The target is a Bacillota protein of the sigma-70 region 4 subfamily.

Target sequence: MTDDILYRRYLGGDEDSLSALMERHGDKLTLYLDGCLHDLHESEDLMIEVFAYLIAKQPRIRDGGFRAYLYRSARRPTASAPRCGNTTGRAAGLGSC

Starting binder: MSKEEKVAEAIAKFRRLMRRFAPRMARGKPEFFDEEISPEEMAEVLEKMFRILLKILLKKAEEQ

All structures and effects on binding here are computed estimates, untested by experiment.

Q: In the binder, loop residue F32 packs against target E49, A52 and Y53, and I56 in helix 2 against target M22 and E23. Is F32L/I56V predicted to bind more weakly or more strongly?

A: Neither. L32 and V56 keep those partners, V56 adds target S19, and binder D34 reaches target T78 and A79. Smaller hydrophobic side chains seem adequate here. The starting binder remains the baseline, changing only when a candidate improves on it.

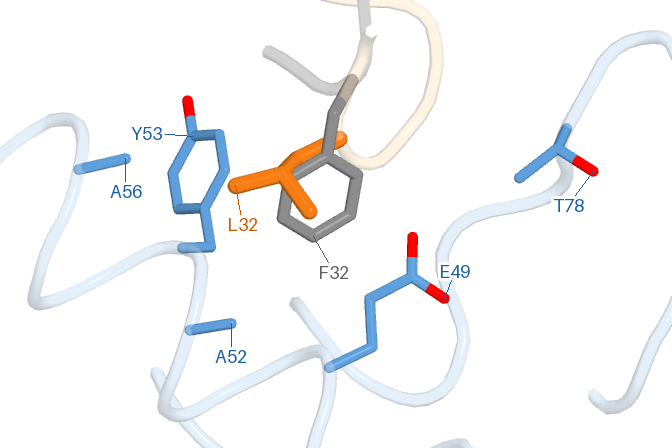
F32L near target E49, A52 and Y53, with the old side chain gray, the new one orange and target residues blue. These views use one predicted model apiece and draw its polar contacts as dashes; the text follows the consensus of the predictions, so the two can differ.

Q: On binder helix 2, V45 rests on target A52, I55 and A56, and L53 on target M22 and I48. Does V45Y/L53W strengthen the hold?

A: No, predicted binding gets weaker. The candidate has no reliable docking position, perhaps because the large rings crowd a closely fitting helix face.

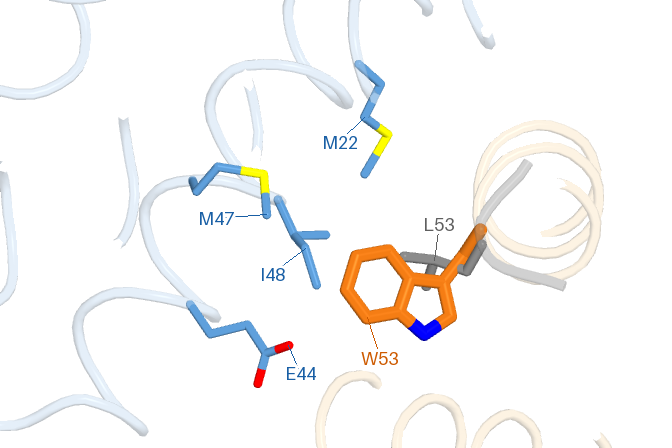
L53W near target M22 and I48.

Q: Binder K13, in helix 1, touches target I48 and forms a salt bridge with target E44, while binder F32 lies on target E49, A52 and Y53. Does K13Y/F32L compromise recognition?

A: No, predicted recognition is about the same. Y13 hydrogen-bonds to E44, and L32 meets target E49, V50 and P77. Binder R16 and R20 lose salt bridges, but R20 gains one to E44, which may partly compensate.

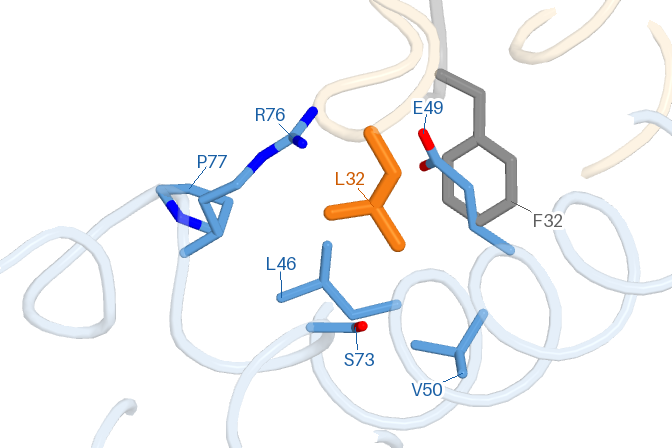
F32L near target E49, V50 and P77, with the old binder laid onto the new pose.

Q: In binder helix 2, K48 leans on target I55, and M49 on target M22, F51, A52 and I55. With K48G/M49R, should we expect improvement?

A: No, expect a steep decline. No convincing complex emerges. Arginine probably brings a charge into a hydrophobic patch, while glycine removes packing and can destabilize a helix.

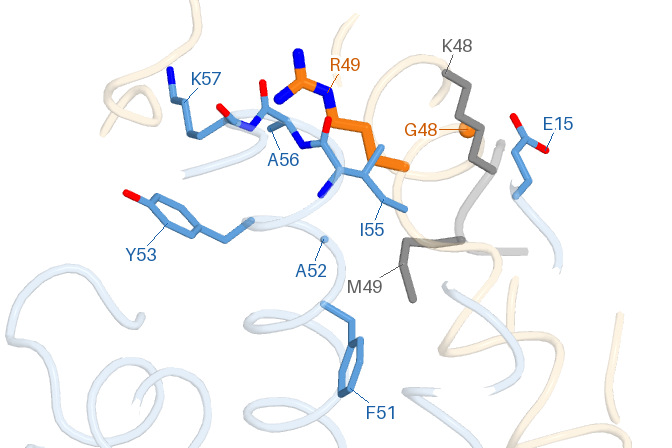
K48G/M49R near target F51, A52 and I55, with the variant laid onto the earlier pose.

Q: Binder F32 covers target E49, A52 and Y53, and K55 in helix 2 pairs with target D16. Weaker or stronger: the binder with F32D/K55L?

A: Weaker, by prediction, and its placement is uncertain. Aspartate could repel E49, and leucine cannot keep the salt bridge to D16.

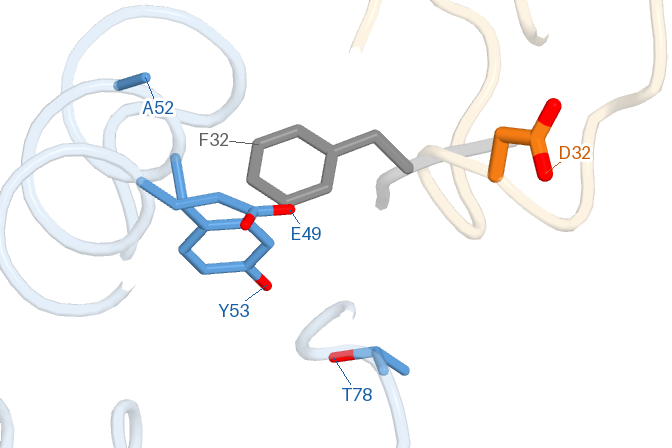
F32D near target E49, A52 and Y53, with the variant laid onto the earlier pose.

Q: The binder's loop residue F33 contacts target Y53, A56 and K57. On helix 2, I52 contacts target L18 and S19, and I56 target M22 and E23. Does F33P/I52D/I56L tighten the grip?

A: No, predicted binding is far weaker, with no dependable pose. Aspartate against hydrophobic L18 is a plausible cause, though proline could also distort the loop.

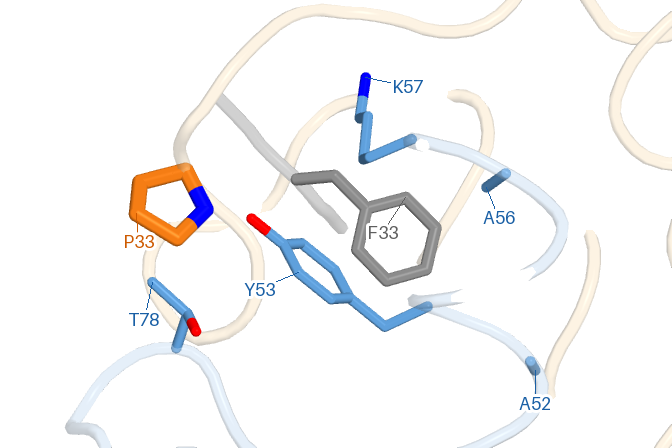
F33P near target Y53, A56 and K57, with the variant laid onto the earlier pose.

Q: In the binder's loop, F33 lies on target Y53, A56 and K57, and I37 grazes A56. K60, in helix 2, pairs with target D27. Does F33W/I37L/K60F compromise recognition?

A: Yes, predicted recognition suffers, and the binding geometry is unresolved. Phenylalanine cannot form the salt bridge to D27, and tryptophan may fit the loop site poorly.

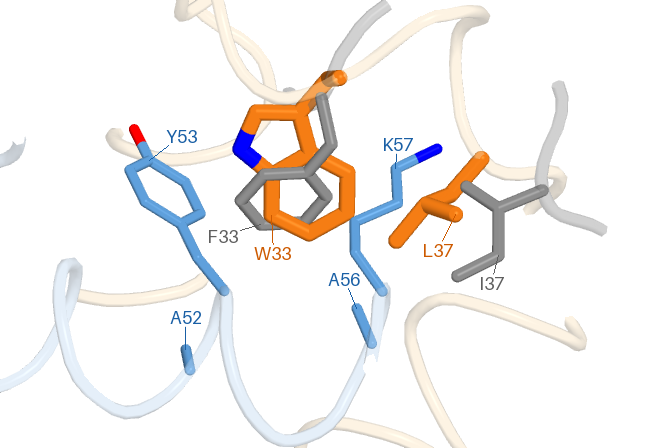
F33W/I37L near target Y53, A56 and K57.

Q: Binder R20, in helix 1, bridges to target E42 and E49. Binder F33 touches target Y53, A56 and K57, and binder K55 pairs with target D16. Should we expect R20M/F33M/K55S to improve binding?

A: No, expect a decline. The candidate finds no trustworthy position. Removing positive charges that face acidic residues is a likely cost, though the lost ring may also matter.

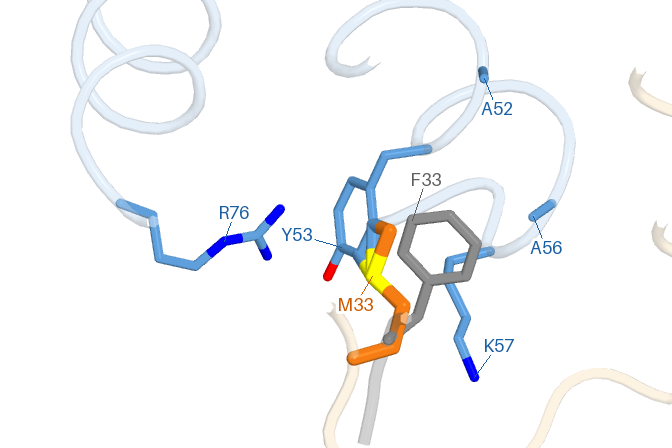
F33M near target Y53, A56 and K57.

Q: Binder L17, in helix 1, packs against target I48, and binder V45 against target A52, I55 and A56. Weaker or stronger: the binder with L17F/V45W?

A: Weaker in the prediction, without a clear docking arrangement. Both candidates with a ring at binder position 45 decline, hinting at limited room, although each carries another enlargement.

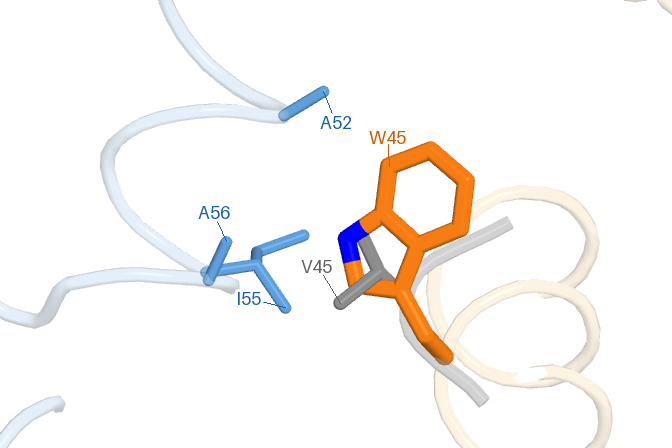
V45W near target A52, I55 and A56.

Q: Binder F21, in helix 1, lies against target E49, and binder K60 pairs with target D27. Does F21E/K60R strengthen the hold?

A: No, predicted binding falls sharply, and the pose is doubtful. Arginine preserves lysine's charge, so suspicion falls on trading a ring for a negative charge beside E49.

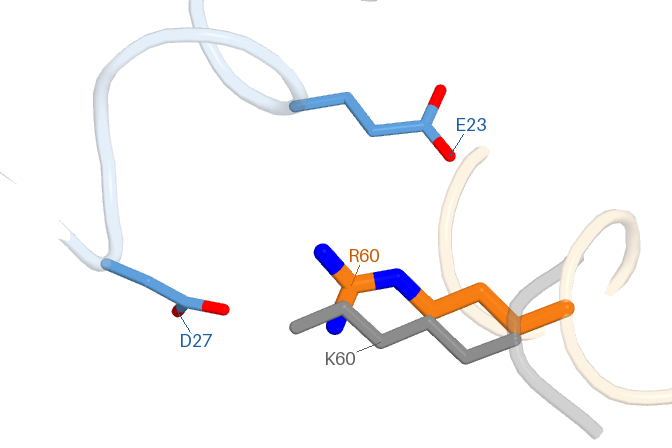
K60R near target E23 and D27.

Q: Binder F32 meets target E49, A52 and Y53; binder V45 meets target A52, I55 and A56; and binder M49 meets target M22, F51, A52 and I55. Does F32L/V45I/M49L compromise recognition?

A: No, predicted recognition improves, and this becomes the baseline. L32 only brushes E49, I45 rests on A56, and L49 on target I48 and I55. Binder R20 switches its salt bridge from target E49 to E44. These sparser contacts do not explain the gain. F32L appears in earlier neutral candidates, so the helix substitutions may matter more, but neither is tested alone.

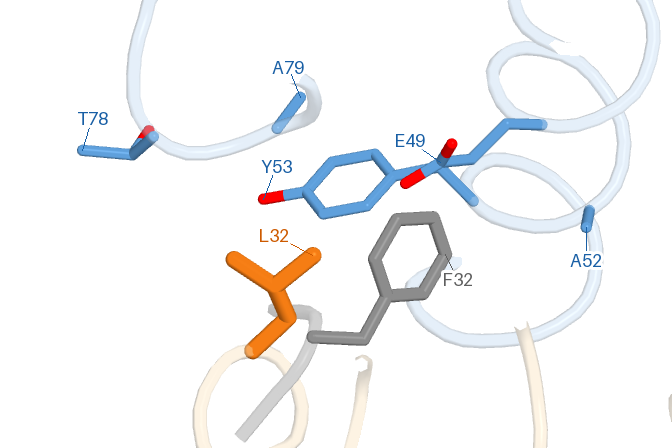
F32L near target E49, A52 and Y53.

Q: On binder helix 2, L53 touches target M22 and I48, and I56 target M22 and E23. If we introduce L53W/I56R, should the binder improve?

A: No, expect a large decline, with no credible pose. Arginine might pair with E23 but is a poor cover for M22. Tryptophan at 53 again accompanies a loss, consistent with crowding.

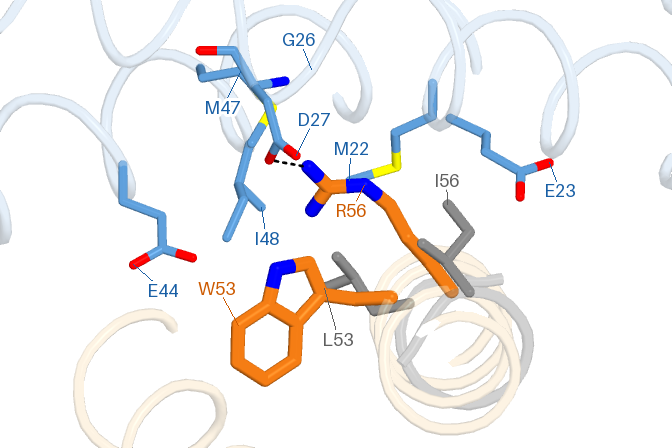
L53W/I56R near target M22, E23 and I48.

Q: In the baseline's loop, F33 now packs only on target A56, and E35 skims target K57. Weaker or stronger: the binder with F33Y/E35M?

A: Much stronger, by prediction, and both substitutions join the baseline. The pose shifts. Y33 packs against target E49, V50, Y53, R76 and T78 and hydrogen-bonds to the backbone of target S73. M35 covers target Y53, A56 and K57, the patch F33 originally occupied. The pair probably works together, with tyrosine offering both a ring and a hydroxyl to a new site while methionine fills the old one.

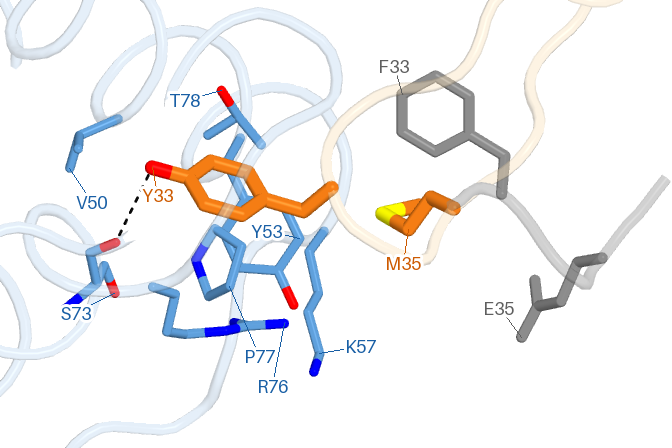
F33Y/E35M near target Y53, K57, S73 and R76, with the old binder laid onto the new pose.

Q: Binder R16, in helix 1, bridges to target E44 and D45. The binder's loop residue E31 grazes target A79, and its I52 packs on target L18, S19 and M22. Does R16E/E31R/I52V tighten the grip?

A: No, predicted binding is far weaker. Neither E16 nor R31 keeps a steady contact, and V52 retains only S19. Binder R20 takes over the bridges to E44 and D45 but gives up target E42. Charge repulsion and reduced packing probably both contribute.

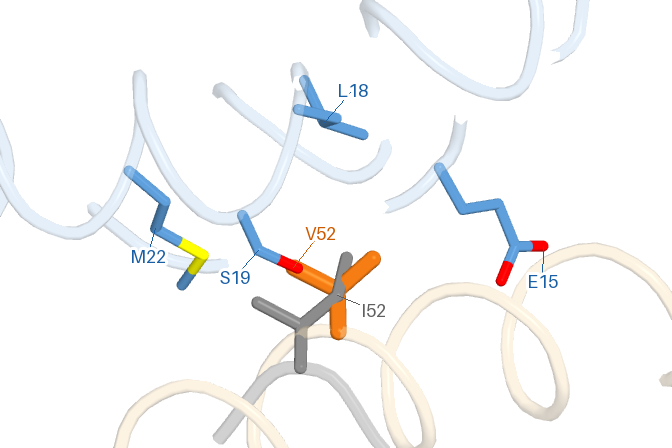
I52V near target L18, S19 and M22.

Q: Binder R24, in helix 1, pairs with target E49, hydrogen-bonds to target S80 and packs on target A79, which binder E31 also brushes. Does R24K/E31R compromise recognition?

A: Yes, predicted recognition declines. K24 hydrogen-bonds to the A79 backbone but loses E49 and S80, and R31 makes only glancing contacts. Arginine's broad charged group may link those partners better than lysine can, though E31R could share the blame.

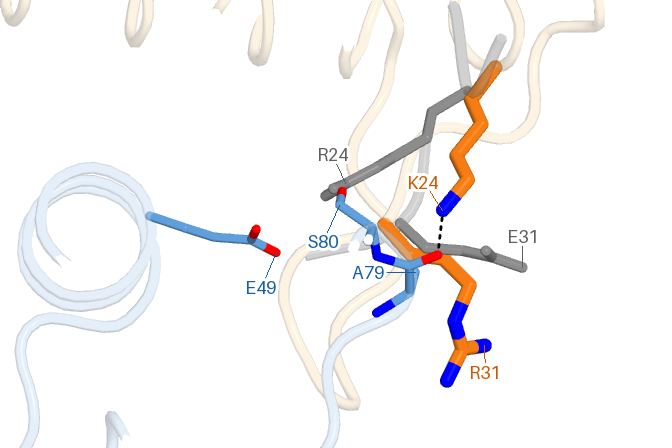
R24K/E31R near target E49, A79 and S80.

Q: Binder P23, in helix 1, has no lasting target contact. Binder E31 skims target A79, and binder I56 rests on target M22 and E23. Should we expect improvement from P23R/E31R/I56V?

A: No, expect a decline. Neither arginine engages the target steadily, while V56 keeps its partners and adds target S19. Binder R20 and F21 both lose target E49. Since I56V appears in an earlier neutral candidate, the arginines may be responsible, perhaps by unsettling the end of helix 1.

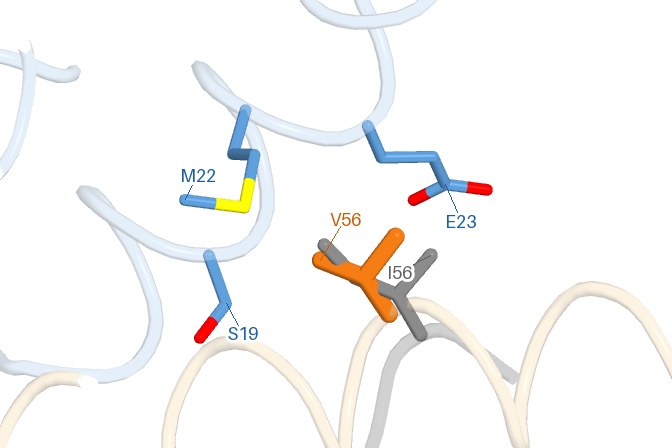
I56V near target S19, M22 and E23.

Q: On binder helix 2, A43 and E62 make no steady target contact, while I52 packs on target L18, S19 and M22. Weaker or stronger: the binder with A43E/I52V/E62L?

A: Far weaker, as modelled. E43 and L62 stay clear of the target, and V52 keeps its partners, adding a backbone hydrogen bond to S19. Elsewhere, binder R24, D34 and L49 lose contacts with target A79, Y53 and F51, respectively. These changes do not readily explain so large a drop.

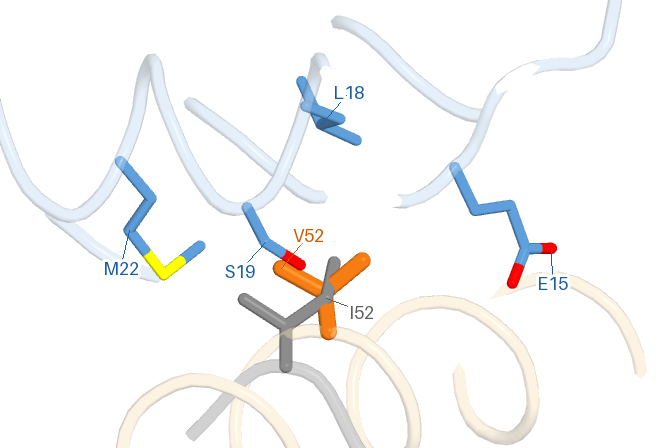
I52V near target L18, S19 and M22.

The best design carries F32L/F33Y/E35M/V45I/M49L, has a confidently modelled interface, and is predicted to bind far better than the start.

Final binder: MSKEEKVAEAIAKFRRLMRRFAPRMARGKPELYDMEISPEEMAEILEKLFRILLKILLKKAEEQ

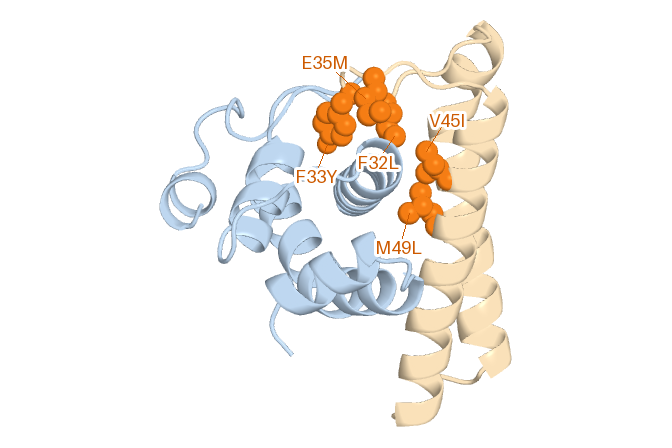
The final complex, with the target pale blue, the binder pale orange and side chains that differ from the start as orange spheres.

The predictions favor medium-sized hydrophobic side chains at binder positions 17, 45, 49, 52, 53 and 56, covering target L18, M22, I48, F51, A52, I55 and A56. In the binder's loop, they favor tyrosine at 33, reaching toward target S73 and R76, together with methionine at 35 on target Y53, A56 and K57. Binder L32 packs alongside, and binder D34 links to target Y53 and R76.

Around this core, the acidic target appears to want positive partners. Binder K13, R16, R20 and R24 serve target E42, E44, D45 and E49, while binder K48, R51, K55, K59 and K60 serve target E15, D16, E23 and D27.

Because substitutions always come in combination, the cautions are inferences. The predictions favor avoiding large rings at binder positions 45 and 53, charges at 49, 52 and 56, acidic residues at 16, 21 and 32, arginine at 31, and shortening I52.